Changing an antibody's side chains against a HIRAN domain protein

The target is a HIRAN domain-containing protein from Sphingomonadaceae: MPAQITLPIVGTPFPNKNPKLPTRQFALELCEPGDPVTLRPDPSNTHDEHAIEVLNSRDMMMGYIPANRAVYVGMRLRRGAVSAIFQGRSARGGFIRIAFDGEEPVLPPDPADQTVADEFEPDPEYPDDWGA

The starting binder is an antibody Fv: VH: EVQLQQSGVELVRAGSSVKMSCKASGYTFTDYFINWVKQRPGQGLEWIGYNIPDLDGAAYNEKFKGKTTLTVDKSSSTAYMQLRSLTSEDSAVYFCARNPLDDPYFYFDYWGQGTTLTVSS VL: DIQMTQIPSSLSASLGDRVSISCRASQDIRRFLNWYQQKPDGTIKLLIYFASNLHSGVPSRFSGSGSGTDYSLTISNLEQEDIATYFCQQYGKLPLTFGGGTKLEIK

Predicted starting complex, target first:
């Protein structure tokens, strides 16, 4: 089983509900590879009860865990220690590296992950951030 | 070689329940989700949800939450789908299909052969 | 839910022909789209993932293209084994949804 996974951050182009908060793109632009990332469940989200927010090291919202992985990541968060780091930027967002069971996340060395990041597009239908 | 071997044809009465299986081989069972897909003639394909073998969990399409239960037996590398309160609308071919847990893409690279369910009144 | 519209619902073509199958999403799915082949015996195989990436072992006569809401699968130099029903599938938003299918006959 994989000890660590790489996931895209989705929803970065969409505005935060509170327009006074930093934009998600700005929050992402502050990140460097290896920076700590916080995963925060948002069970009150009216569009997806499994939604998990992705925050930079300054607790600024960058987006969400992809909906197709949110149940899995949510279960891992409830069952043990989960740690994440910023992996890298792409033309349309960013990627994070997630480690489970108290392990330290380690940036992958494989250039193929970066190629996927450059072509990956955020989910345009991710829930209205107004419910986050 | 990767294989998903599904259980055989089911002919059942309306109102009853059925449990079908999807046995995986040729790969590490806990490295993949097992998705379930319904195929009715003229209605195309509908995604039901997926088993999370690693965690003995499941995720569901909202449309199917009251109809289905997805479980696994890790010791036999087998995923199960139970359908309850069967009606004629449940008559279909049901496929299992895997997708990798650690992949930014979400695609079904291997499919079972399908289980045909016929619900009689 | 994102609706996936496939056109045509069926088509008939000759061996060696080039055909294209259209798949349109009701919303922008940003290339989060796969293509599958279902043979007459019911078996299903992945052909294309992420709109244009050819899955391992799939003949190069298959290709995918598109972005936004509009996608296509192209089969060049049709062979007898290409008799099948073809489905697109989006994963840009849950629930995952499929096109209605395109039945290809060779005659």
């Amino acid at each position: 089983m994989p000890a660590q996974i790489t996931l895209p951050i989705v929803g970065t182009p969409f505005p935060n509900k509170n327009p006074k908060l930093p934009t998600r793109q700005f929050a992402l632009e502050l990140c460097e590879p290896g920076d700590p990332v916080t995963l925060r469940p948002d069970p009150s989200n009216t569009h997806d009860e499994h939604a998990i927010e992705v925050l930079n090291s300054r607790d600024m919202m960058m987006g969400y865990i992809p909906a197709n992985r949110a149940v899995y990541v949510g279960m891992r968060l409830r069952r043990g220690a989960v740690s994440a780091i910023f992996q890298g930027r792409s033309a349309r967002g960013g990627f994070i590296r997630i480690a489970f069971d108290g392990e330290e996340p380690v940036l992958p060395p494989d250039p193929a992950d970066q190629t996927v990041a450059d072509e990956f597009e955020p989910d345009p239908e991710y829930p209205d951030d107004w419910g986050a | 070689e990767v294989q998903l071997q599904q259980s055989g044809v089911e002919l059942v009465r309306a109102g009853s329940s059925v449990k079908m299986s999807c046995k995986a081989s040729g790969y590490t069972f806990t490295d993949y989700f097992i998705n379930w897909v319904k195929q009715r003639p003229g209605q195309g394909l509908e995604w039901i949800g997926y088993n999370i073998p690693d965690l003995d969990g499941a995720a569901y399409n909202e449309k199917f939450k009251g109809k289905t239960t997805l479980t696994v037996d890790k010791s036999s590398s087998t995923a199960y789908m139970q359908l309850r309160s069967l009606t004629s609308e449940d008559s279909a071919v049901y496929f299992c299909a895997r997708n990798p847990l650690d992949d930014p893409y979400f695609y079904f690279d291997y499919w079972g052969q399908g289980t045909t369910l016929t619900v009689s009144s | 839910d994102i609706q996936m519209t496939q056109i045509p619902s069926s088509l008939s073509a000759s061996l060696g022909d080039r055909v294209s199958i259209s798949c349109r999403a009701s919303q922008d799915i940003r290339r989060f789209l796969n293509w599958y082949q279902q043979k007459p015996d019911g078996t299903i195989k992945l052909l294309i993932y992420f709109a244009s990436n050819l899955h391992s072992g799939v003949p190069s006569r298959f290709s995918g293209s598109g972005s936004g809401t509009d996608y296509s699968l192209t089969i060049s130099n049709l062979e007898q084994e290409d008799i099948a029903t073809y489905f697109c599938q989006q994963y840009g938003k849950l629930p995952l949804t499929f096109g209605g299918g395109t039945k290809l006959e060779i005659k």

The site centers on target residues N68 and R69 and a helical face bearing V71, Y72, M75, R76 and R79. CDR-H2 lies against the helix, while CDR-H3 offers backbone hydrogen bonds to R69 and reaches a strand at I5 and T6. Numbering is sequential along each chain; binder residues are marked VH or VL, and unmarked residues are the target's. All structures, and all gains or losses in binding, are computed rather than measured.

Under VH D54V + VL F32D, predicted binding is far worse than in the starting design, our first running best. VH D54 forms a salt bridge with R76 and a hydrogen bond to Y72, neither possible for a valine side chain. Aspartate at VL 32 puts a negative charge where a ring rested on F120 and E121. Either change could explain why no reliable pose emerges.

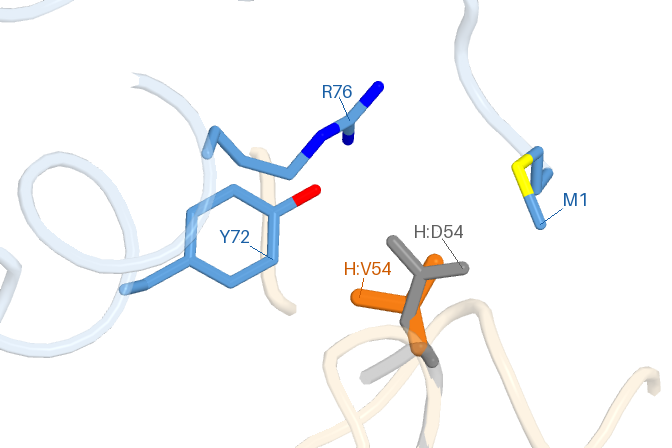
VH D54V laid onto the earlier pose near M1, Y72 and R76, with the old side chain gray, the new one orange and target residues blue. Throughout, dashed lines are the polar contacts of just the one model drawn; some don't hold up in repeat predictions, and the text doesn't count them.

Here VH I52S sharply lowers predicted binding, and the pose becomes uncertain. This CDR-H2 isoleucine packs against V71 and Y72. Small, polar serine probably leaves that hydrophobic patch uncovered.

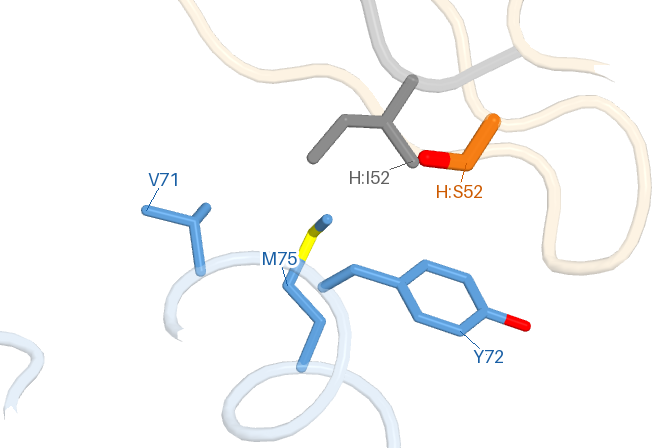
VH I52S with V71, Y72 and M75.

In the VH Y50P + VH D103N + VH Y105T mutant, the modelled hold on the target is much weaker. VH Y50 hydrogen-bonds to the backbone of N68, which proline's side chain cannot do. The two CDR-H3 residues bind R69 through their backbones, and VH Y105 also contacts V116. With no dependable pose, the three effects cannot be separated.

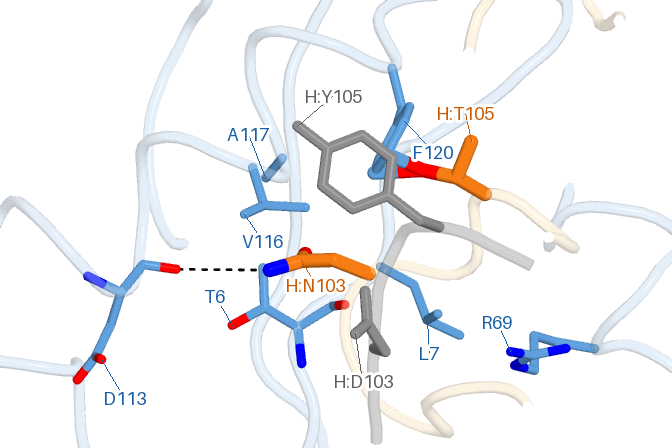
VH D103N + VH Y105T with target residues including T6, R69 and V116.

Under VH D102N + VH D103E, predicted binding is better, and this mutant becomes the running best. VH N102 still packs on I5 but lacks the aspartate's hydrogen bond to the T6 backbone, while VH E103 keeps the backbone bond to R69. These contacts do not explain the gain.

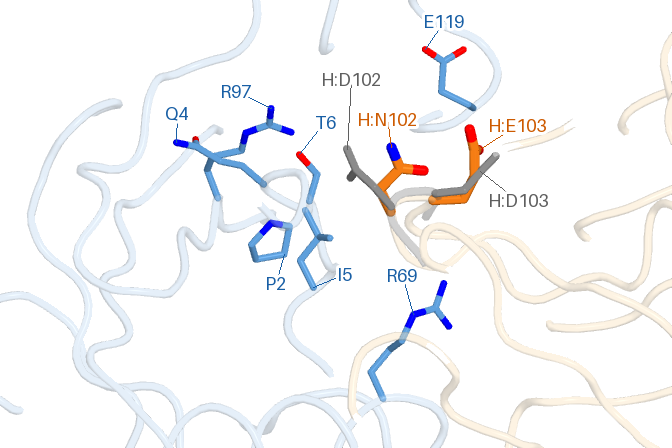
VH D102N + VH D103E with target residues including I5, T6 and R69.

Here VH Y50K + VH G57L + VH P104T greatly lowers computed binding, leaving no credible pose. The tyrosine that bonds to N68 is again removed. VH G57 and VH P104 only graze the target, but glycine and proline often set a loop's shape, so replacing them may distort CDR-H2 and CDR-H3.

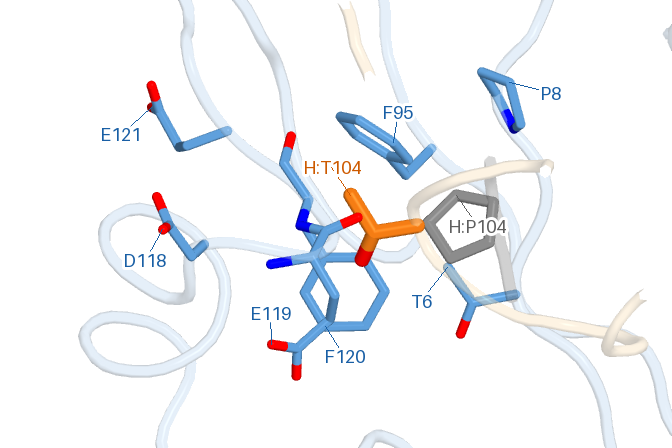
VH P104T laid onto the earlier pose, with target residues including T6, P8 and F120.

In the VH L55D mutant, the predicted hold is weaker. The leucine lies across Y72, M75, R76 and R79, and its backbone bonds to R79; aspartate retains only the M75 contact. As the pose shifts, VH D54 pairs with R79 but loses Y72 and R76. Despite the nearby arginines, this position seems to need hydrophobic bulk more than charge.

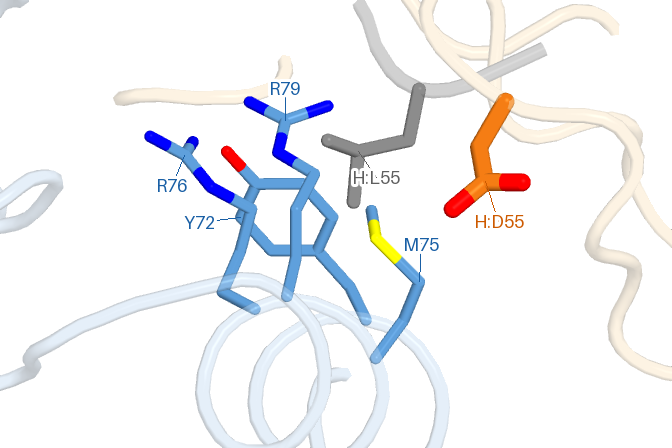
VH L55D with Y72, M75, R76 and R79.

Under VH L55I + VL F50K, modelled binding is worse. Isoleucine keeps most of the leucine's contacts but no longer packs on R79, and the pose moves. VL 50 has no lasting contact before or after. The altered branching may fit the helix less well, although the lysine could also contribute.

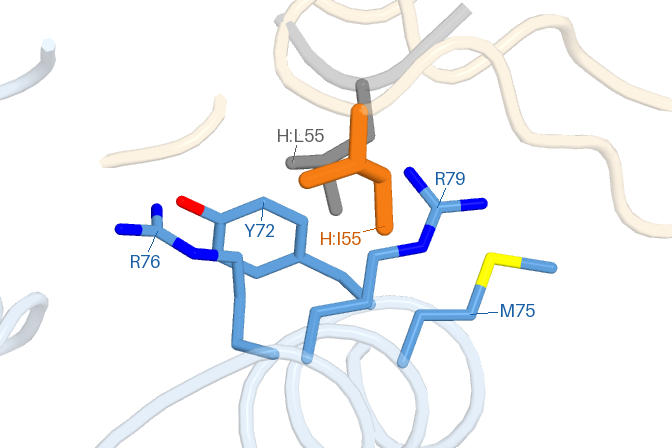
VH L55I with Y72, M75, R76 and R79.

Here VL N53D keeps predicted binding about steady. Neither side chain at this CDR-L2 position engages the target consistently, so the new charge apparently has no partner. The change is not kept.

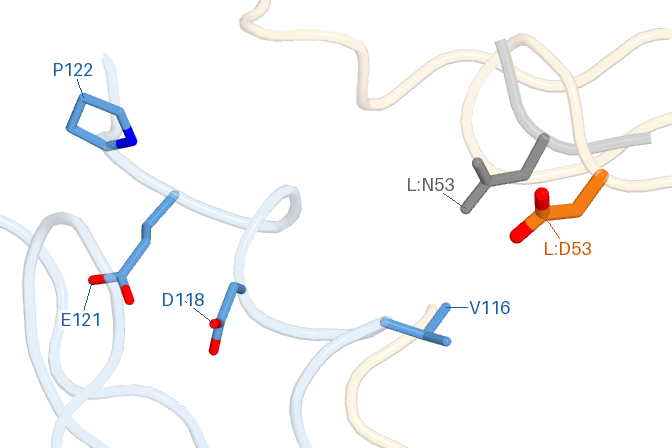
VL N53D with V116, D118, E121 and P122.

In the VH Y105F + VH F106I mutant, the computed hold is much weaker. VH 105 loses its backbone bond to R69 and packs on V116 instead of F120, while VH 106 still touches N68. Both changes look conservative, but the pose shifts, perhaps because together they disturb how CDR-H3 meets R69.

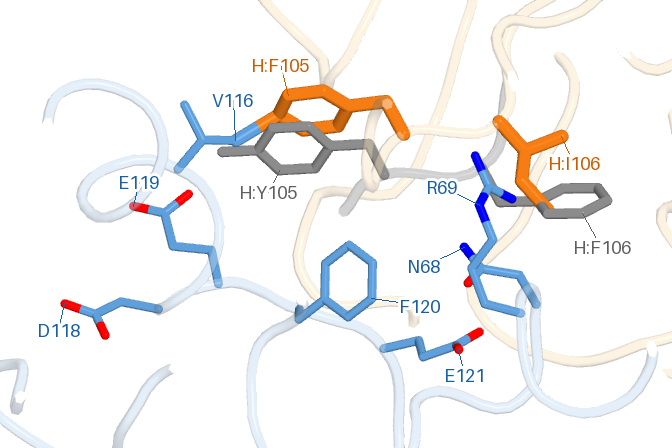
VH Y105F + VH F106I with target residues including N68, R69, V116 and F120.

Under VH F33L + VH N102D + VL L94W, predicted binding is worse. The CDR-H1 phenylalanine packs on R69 and Y72, whereas leucine merely brushes R69. The other two positions keep their partners, I5 for VH 102 and A67 and N68 for VL 94. The shifted pose gains contacts with M1 and P2 but loses the backbone bond from VH L101 to R69. Weaker engagement of R69 is a plausible cause.

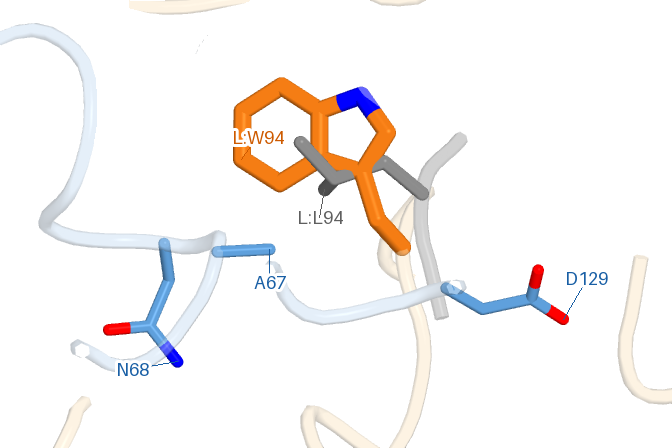
VL L94W with A67, N68 and D129.

Here VH F33I + VL Y49R lowers modelled binding severely, and no trustworthy pose remains. Isoleucine, like leucine, lacks a flat ring to lay against R69 and Y72. VL Y49 is a framework residue without a stable target contact, so any harm from the arginine may be indirect.

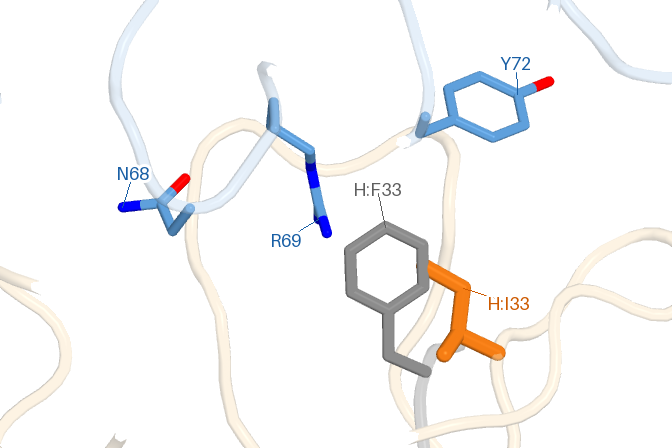
VH F33I with N68, R69 and Y72.

In the VH Y105D mutant, the predicted hold is stronger, making it the running best. Aspartate gives up the packing on F120 but keeps the backbone bond to R69 and adds a salt bridge with R92. In the adjusted pose, VH N102 bonds to the T6 backbone, VH P104 packs on P8, and VL F50 meets R92. The gain probably comes from the charge pair and this reseating, neither of which is seen in the phenylalanine mutant.

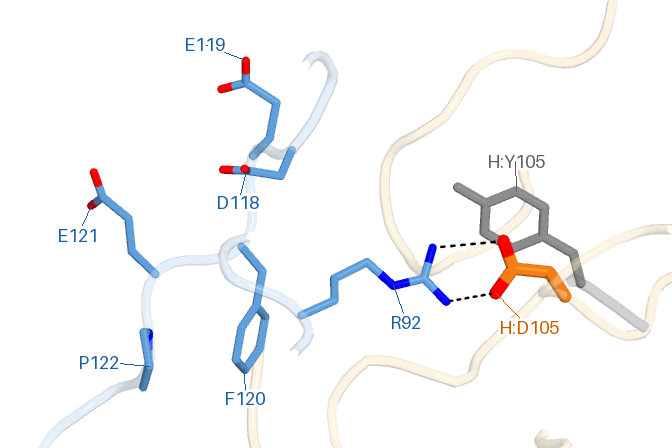
VH Y105D with target residues including R92 and F120.

Under VH E103D + VL R30S + VL G92A, computed binding is better, and all three changes enter the running best. VH 103 returns to aspartate with its backbone bond to R69 intact. Serine at VL 30 gives up the arginine's contact with W130, and the new alanine in CDR-L3 packs there instead. VL F32 also gains V10, and the backbone of VL Y91 bonds to N68. Shortening VL 30 may let the light chain settle closer, though no single change can be credited.

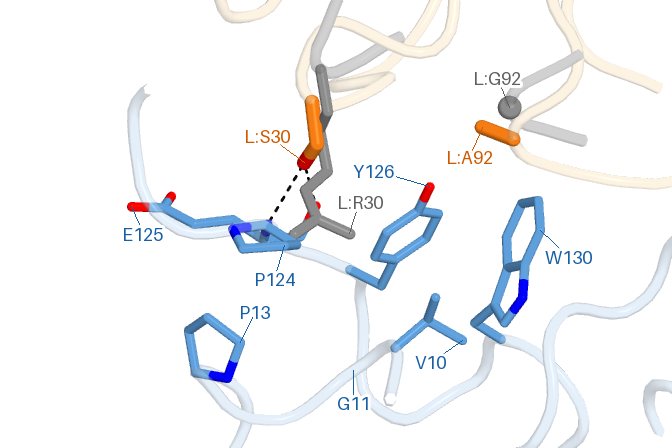
VL R30S + VL G92A with target residues including V10 and W130.

Here VH Y50K + VL L94G drastically lowers predicted binding, with no convincing pose. Both changes affect the same spot: VH Y50 bonds to the N68 backbone, and VL L94 packs on A67 and N68. Every mutant replacing VH Y50 fares very poorly, although each carries other changes too.

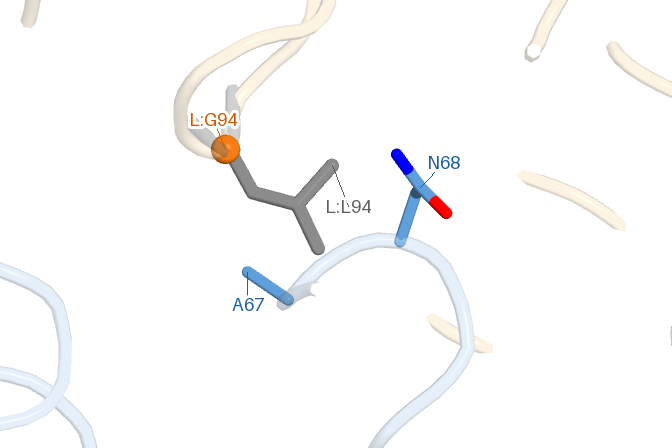
VL L94G laid onto the earlier pose beside A67 and N68.

In the VL S52V + VL N53D + VL Y91M mutant, the modelled hold is weaker. VL 52 stays clear of the target, and VL D53 now finds a salt bridge with R92. However, VL 91 loses its backbone bond to N68, and the displaced pose breaks those from VH D103 and VH D105 to R69. The new contacts, including a hydrogen bond from VH N99 to R69, apparently do not compensate.

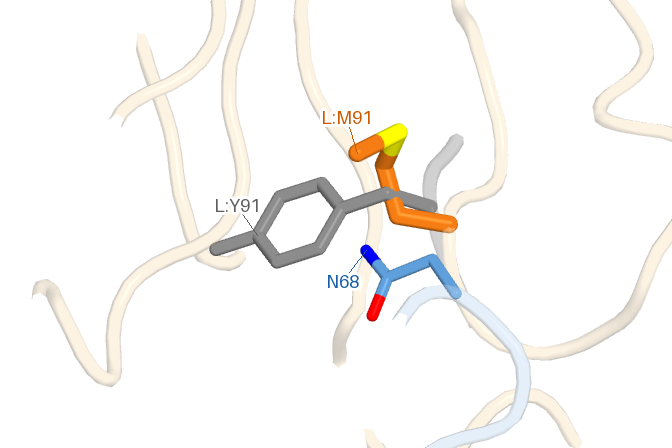
VL Y91M with N68.

Under VH N99R + VH D103E, predicted binding is far worse and the pose is unresolved. VH N99 sits just at the edge of R69, where an arginine would bring bulk and like charge. Glutamate at VH 103 was tolerated earlier, which makes the arginine the likelier cause.

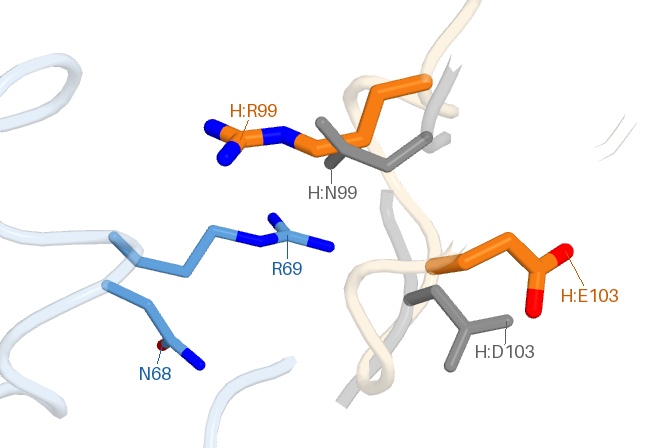
VH D103E + VH N99R with N68 and R69.

The overall best design carries VH D102N + VH Y105D + VL R30S + VL G92A. Its interface is modelled with confidence, and it is predicted to bind far better than the start.

Its sequence is: VH: EVQLQQSGVELVRAGSSVKMSCKASGYTFTDYFINWVKQRPGQGLEWIGYNIPDLDGAAYNEKFKGKTTLTVDKSSSTAYMQLRSLTSEDSAVYFCARNPLNDPDFYFDYWGQGTTLTVSS VL: DIQMTQIPSSLSASLGDRVSISCRASQDISRFLNWYQQKPDGTIKLLIYFASNLHSGVPSRFSGSGSGTDYSLTISNLEQEDIATYFCQQYAKLPLTFGGGTKLEIK

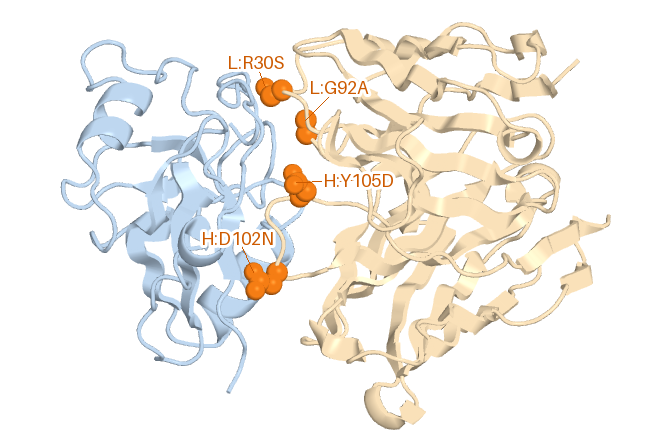
The final complex, with the target pale blue, the binder pale orange and side chains that differ from the start as orange spheres.

The predictions favor a binder that surrounds R69 with backbone hydrogen bonds from VH P100, VH L101, VH D103 and VH D105, with an aromatic ring at VH 33 alongside. On the helix, they favor hydrophobic isoleucine at VH 52 and leucine at VH 55, with aspartate at VH 54 facing R76. Around N68, the best design keeps tyrosines at VH 50 and VL 91, phenylalanine at VH 106 and leucine at VL 94.

At the margins, the models favor an acidic side chain at VH 105 for R92, and the best design pairs asparagine at VH 102 with the target's strand and alanine at VL 92 with W130. They argue against polar replacements at VH 52 and VH 55, probably against positive charge beside R69, and against gaining peripheral contacts at the cost of the backbone bonds to R69.